**Client:** The target is an EVE domain-containing protein from Gammaproteobacteria.

Target sequence: MKEQFVDQREDNAASFMDRKTFMLNTNYNNDEETHFDMLKNQEAAAFCKGWKEYISQLSKGDTVYLYQSGVGIIASGVVDGELVKSEHYGVADDKYAKSLKDFKTGFKAISARRFKELTGGGNAANLLI

Starting minibinder: MKYLKEAKKIVKKNIKEFESPEEALSFFMLFLDKKLGPKGYEEFQKDSFDFNKVAEEALKYIKELMQ

In silico complex, binder last:
């Protein structure tokens, strides 16, 4: 009972009336299967100790955006399922997931060319001068 | 942090170029990614809750701009 929960949402008694938005990196660059599993299963998921527990912070009704580094938002959904723990690469309970309803894909990527156009020549030190 | 203010400014400047709040949010987060660079990004990743909180606040801001 006590540990489920938690998070900044539980420490605010109004959390059940104030839906939150989360962004979850699909980790495409480090583990492509993680990325494709989330899209295939329409779920917010995380893997391995230290990361998987992050999923427990999601509450029913929260919006989750799936983000791919270098691309942007690639999917979204609304948390609708209970926490499901399953094995990952043979390790028990190494994947935590919650299903998403209203799952959307087809978001417009921000290409490198368009990014440069929008930044007008860049004002970041590690960008073009 | 100054990168956040800069990201808000450039999103506001370009707000009419985006077809949706999600596209604008993608641009916002990509801007921070590139501004932080590898070493600054490493620091930001250590505080993953801060990164997620930044995205949530940015979306609220973007939605206000698009109203």
């Amino acid at each position: 009972m006590k540990e489920q929960f938690v998070d900044q949402r539980e420490d605010n008694a109004a959390s059940f009336m104030d839906r939150k938005t989360f962004m979850l990196n699909t980790n495409y660059n480090n583990d492509e299967e993680t990325h494709f599993d989330m899209l295939k299963n329409q779920e917010a998921a995380a893997f391995c100790k230290g990361w998987k527990e992050y999923i427990s912070q999601l509450s029913k009704g929260d919006t989750v955006y799936l983000y791919q580094s270098g691309v942007g938002i690639i999917a979204s959904g609304v948390v609708d399922g209970e926490l499901v723990k399953s094995e990952h690469y043979g390790v028990a309970d190494d994947k935590y997931a919650k299903s998403l309803k209203d799952f959307k894909t087809g978001f417009k990527a921000i290409s490198a060319r368009r990014f440069k156009e929008l930044t007008g020549g860049g004002n970041a030190a590690n960008l073009l001068i | 942090m100054k990168y956040l203010k800069e990201a808000k400014k450039i999103v506001k400047k370009n707000i009419k170029e985006f077809e949706s709040p999600e596209e604008a949010l993608s641009f916002f987060m990509l801007f921070l990614d590139k501004k932080l660079g590898p070493k600054g990004y490493e620091e930001f990743q250590k505080d993953s809750f801060d990164f997620n909180k930044v995205a949530e606040e940015a979306l609220k801001y973007i939605k206000e701009l698009m109203q």

**Consultant:** All structures and binding changes here are predictions, not measurements.

**Client:** What happens with the binder swaps Glu22 to Met and Glu56 to Phe?

**Consultant:** This mutant is predicted to bind more weakly than the start. Met22 still rests against the target's Tyr65 and Phe107 but loses glutamate's hydrogen bond to Tyr65. Position 56 hardly reaches the target either way. The lost bond is a plausible cause, though the pair cannot separate the swaps.

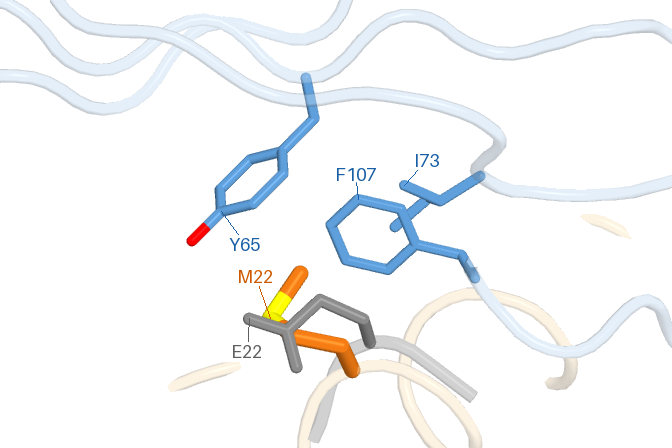
Glu22 to Met near Tyr65 and Phe107, with the old side chain gray, the new one orange and target residues blue. Throughout, dashed lines are the polar contacts of just the one model drawn; a bond that most other predictions lack is treated as absent in the text.

**Client:** And Leu30 to Tyr, in the binder's second helix?

**Consultant:** Predicted affinity is essentially unchanged, so the start remains the incumbent. Tyrosine keeps leucine's contacts with target Gly70, Ile110 and Phe115, gives up Val71 and adds a backbone hydrogen bond with Tyr67. The gains and losses may cancel.

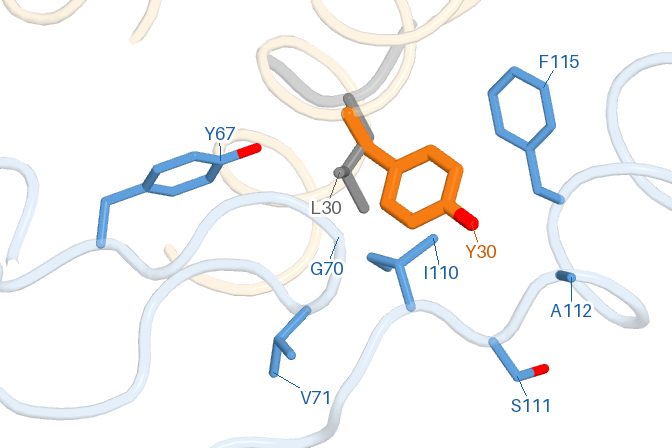
Leu30 to Tyr among target Tyr67, Gly70, Val71, Ile110 and Phe115.

**Client:** What about Phe18 to Tyr with Phe27 to Arg?

**Consultant:** The modelled interaction gets weaker. In the incumbent, both phenylalanines touch target Leu118, and Phe27 also meets Ile110, Phe115 and Thr119. A charge probably suits that greasy patch poorly, but the mutant cannot be placed reliably, so its contacts offer no explanation.

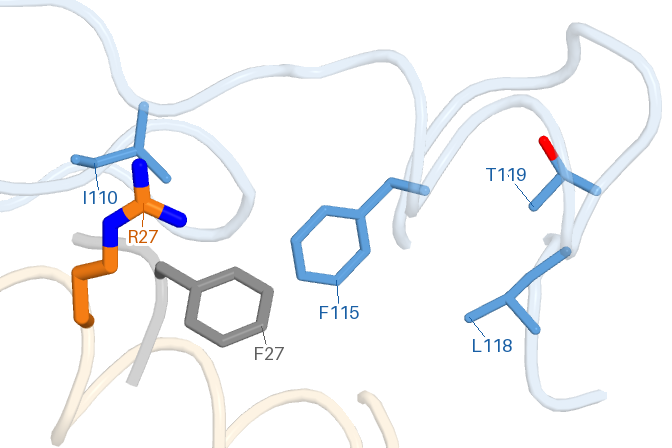
Phe27 to Arg beside target Ile110, Phe115, Leu118 and Thr119.

**Client:** How does Tyr41 to Phe fare, in the third helix?

**Consultant:** It is predicted to bind far more tightly and becomes the incumbent. Tyrosine only grazes target Asn25 and Ser69, whereas phenylalanine settles against Tyr67. Binder Leu30 also gains contact with Tyr67, binder Asp33 hydrogen-bonds to Ser69, and binder Gln45 reaches Asn25. Removing the hydroxyl may let the ring and its neighbors seat more closely.

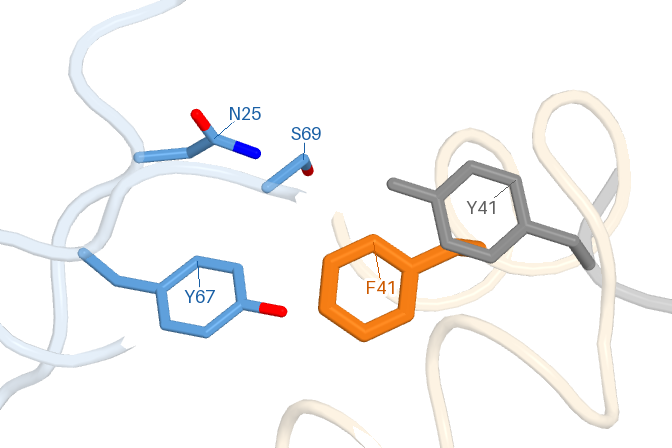
Tyr41 to Phe near target Asn25, Tyr67 and Ser69.

**Client:** With Phe41 in place, what does Asn52 to Asp do?

**Consultant:** Predicted affinity is lower. This fourth-helix position still touches target Phe22 and bonds to the Met23 backbone, but loses its packing and hydrogen bond with Tyr54. The site seems to prefer a neutral amide, which can donate hydrogen bonds as well as accept them.

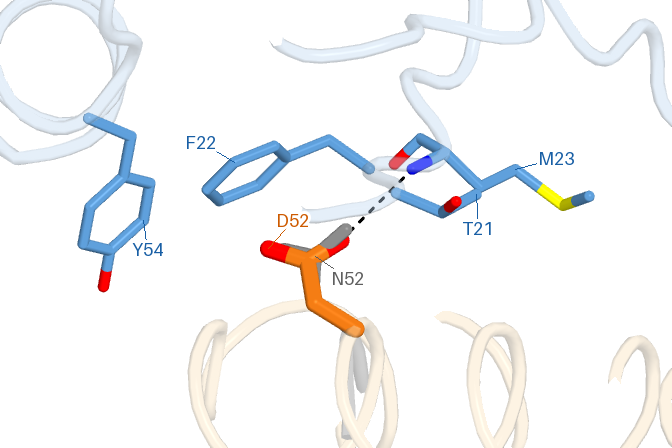
Asn52 to Asp beside target Phe22, Met23 and Tyr54.

**Client:** And Lys46 to Arg, in the third helix?

**Consultant:** Modelled binding holds level, and the incumbent stays. Both long, positive side chains lie against target Trp51, and arginine adds no new contact.

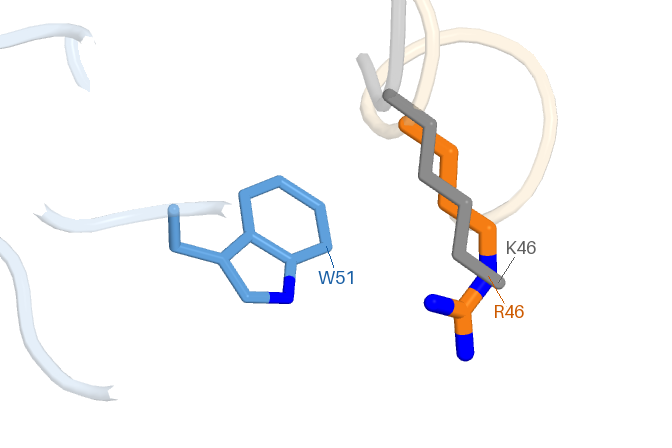
Lys46 to Arg next to target Trp51.

**Client:** What comes of Phe27 to Pro?

**Consultant:** That swap is predicted to diminish binding sharply. Proline keeps contact with target Ile110 and Leu118 but misses Phe115 and Thr119. Salt bridges also disappear, from binder Glu19 to target Lys108 and from binder Glu23 to target Arg114. Proline probably underfills the patch, and it may distort the second helix.

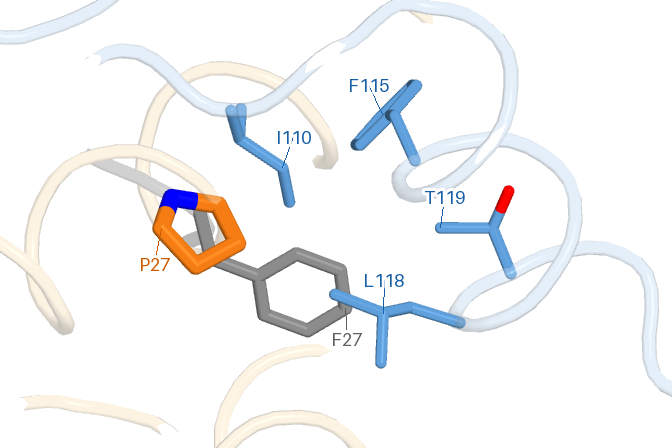
Phe27 to Pro among target Ile110, Phe115, Leu118 and Thr119.

**Client:** How about Ser48 to Met, in the fourth helix?

**Consultant:** Predicted affinity is about the same, so serine stays. Methionine keeps the contact with target Tyr54 and trades a hydrogen bond to Gln57 for packing against Trp51, apparently an even exchange.

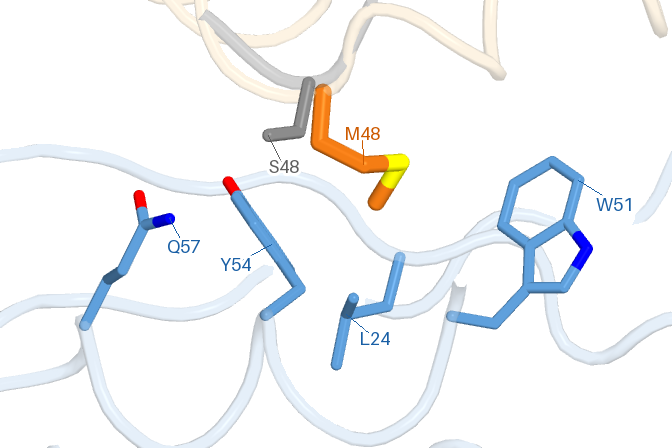
Ser48 to Met near target Trp51, Tyr54 and Gln57.

**Client:** And Leu59 to Lys, further along that helix?

**Consultant:** The mutant is predicted to bind more weakly. Leucine leans on target Tyr65, while lysine instead touches and hydrogen-bonds to Thr21. Binder Ser26 and Leu30 also lose some packing. The new polar contact seems not to repay those losses.

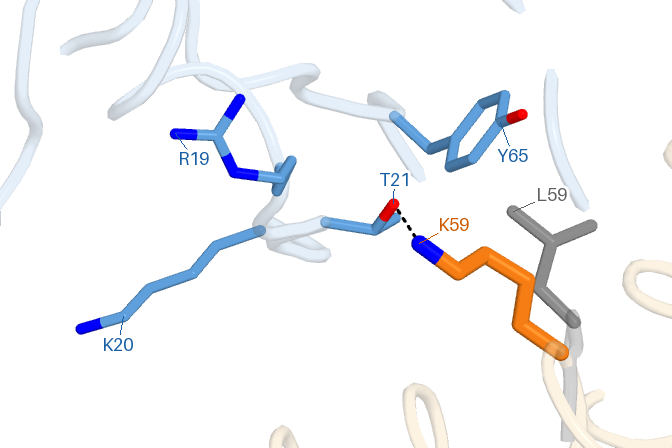
Leu59 to Lys near target Thr21 and Tyr65.

**Client:** What does Ser48 to Pro do?

**Consultant:** It is predicted to boost binding, and joins Phe41 in the incumbent. Proline gives up the bond to target Gln57 but nestles against Gly50, Trp51 and Tyr54. Binder Phe51 now meets that tryptophan too, and binder Gln45 exchanges packing against it for a backbone hydrogen bond. Since methionine also reaches Trp51 without benefit, proline's compact, rigid ring may be what matters. Proline is generally easier to accommodate near a helix's start, as here, than in its middle.

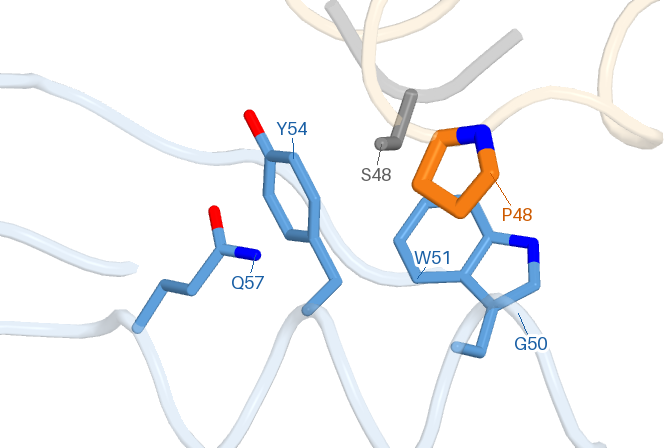
Ser48 to Pro beside target Gly50, Trp51, Tyr54 and Gln57.

**Client:** What about Asp33 to Met, in the second helix?

**Consultant:** The modelled interaction gets much weaker. Aspartate hydrogen-bonds to target Tyr67 and Ser69, whereas methionine only rests against Gly70. Binder Leu30 and Gln45 lose packing as well. Those target hydroxyls appear to need a polar partner.

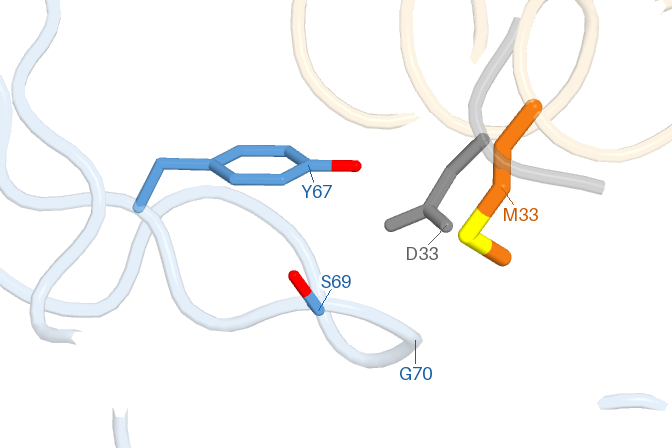
Asp33 to Met near target Tyr67, Ser69 and Gly70.

**Client:** And Glu22 to Met by itself?

**Consultant:** Predicted affinity is lower. Contact with target Tyr65 and Phe107 survives, but the hydrogen bond to Tyr65 again goes. With the swap isolated, that bond looks more clearly like something packing alone cannot replace.

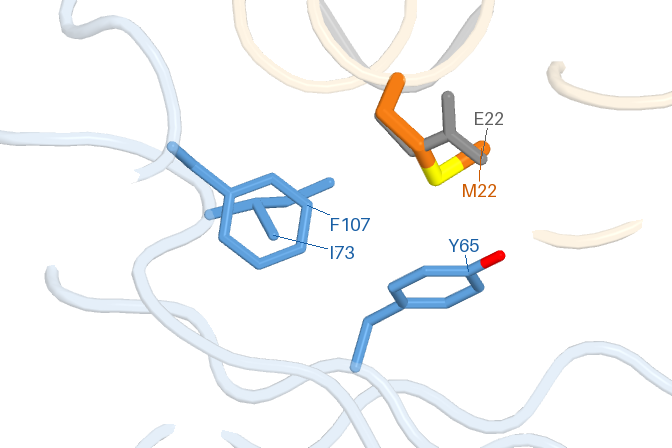
Glu22 to Met beside target Tyr65, Ile73 and Phe107.

**Client:** How does Asp33 to Asn compare with the incumbent?

**Consultant:** It is predicted to bind far more weakly. Despite its similar size, asparagine loses the bonds to target Tyr67 and Ser69 and finds no lasting contact. Polarity alone seems insufficient, perhaps because a charged carboxylate accepts hydrogen bonds more strongly than an amide.

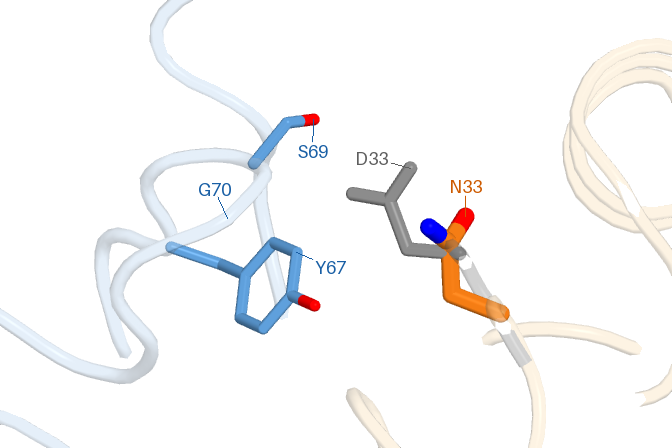
Asp33 to Asn near target Tyr67, Ser69 and Gly70.

**Client:** What happens with Phe51 to Val, in the binder's fourth helix?

**Consultant:** Predicted affinity is much lower. The phenyl ring spans target Met23 and Trp51, while valine reaches only the tryptophan. Valine is probably too short to bridge them, and its branching is also less suited to a helix.

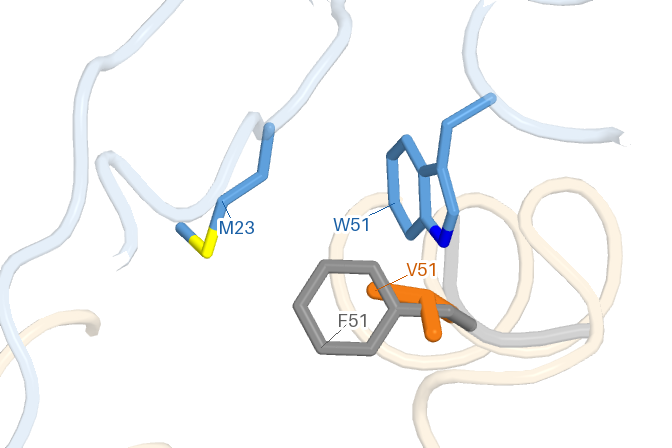
Phe51 to Val with target Met23 and Trp51.

**Client:** And Asp33 to Glu together with Glu56 to Val?

**Consultant:** The modelled interaction gets stronger, and both swaps enter the incumbent. Glu33 keeps the carboxylate and the bond to target Tyr67, touches Ser69 instead of bonding to it, and adds a hydrogen bond to the Gly70 backbone. Position 56 only brushes target Thr21 before and after, although its binder neighbor Ala55 gains contact with target Met23. The longer acid may fit better, but neither swap can be credited alone.

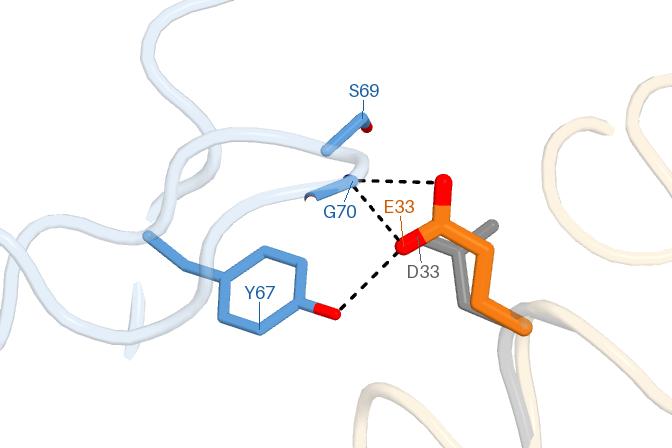
Asp33 to Glu beside target Tyr67, Ser69 and Gly70.

**Client:** What about Pro48 to Met with Phe49 to Lys?

**Consultant:** Together they are predicted to diminish binding. Met48 retains target Trp51 and Tyr54 but loses Gly50. Phe49 lies against target Tyr54 and Gln57, whereas lysine scarcely reaches Tyr54. Binder Gln45 and Phe51 also lose contacts with the tryptophan. Either swap could be loosening this aromatic region.

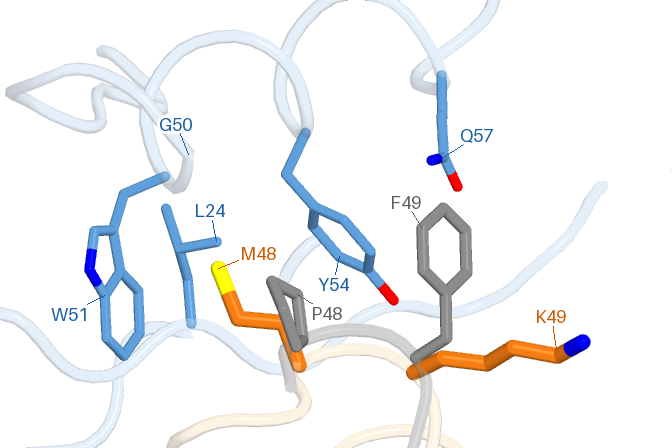
Pro48 to Met and Phe49 to Lys near target Gly50, Trp51, Tyr54 and Gln57.

**Client:** Which mutant ranks highest overall?

**Consultant:** The one combining Tyr41 to Phe, Ser48 to Pro, Asp33 to Glu and Glu56 to Val. It is predicted to bind far more tightly than the start, with a confidently modelled interface.

Its sequence: MKYLKEAKKIVKKNIKEFESPEEALSFFMLFLEKKLGPKGFEEFQKDPFDFNKVAVEALKYIKELMQ

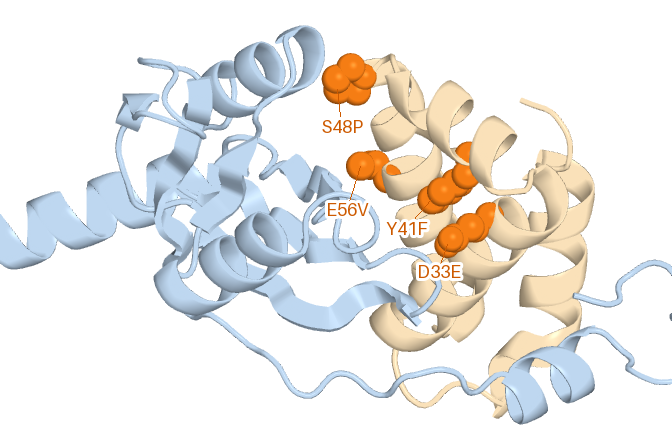
The final complex, with the target pale blue, the binder pale orange and side chains that differ from the start as orange spheres.

**Client:** So what does this target want from a binder?

**Consultant:** The predictions favor hydrophobic rings at several binder positions: Phe27 on the target's patch around Ile110, Phe115 and Leu118, Phe41 against Tyr67, and Phe51 across Met23 and Trp51. They also favor a compact proline at 48, beside target Gly50, Trp51 and Tyr54.

Among the binder's polar residues, they prefer glutamate at 22 for target Tyr65, an acid at 33 for target Tyr67 and the adjoining loop, and neutral asparagine at 52 for target Tyr54. Binder positions 30 and 46 show some latitude, accepting tyrosine and arginine respectively.

They argue against proline at 27, a ring hydroxyl at 41, shrinking 51 to valine and lysine at 59. Acids and amides should not be treated as interchangeable either: the predictions favor the charge at 33 and its absence at 52.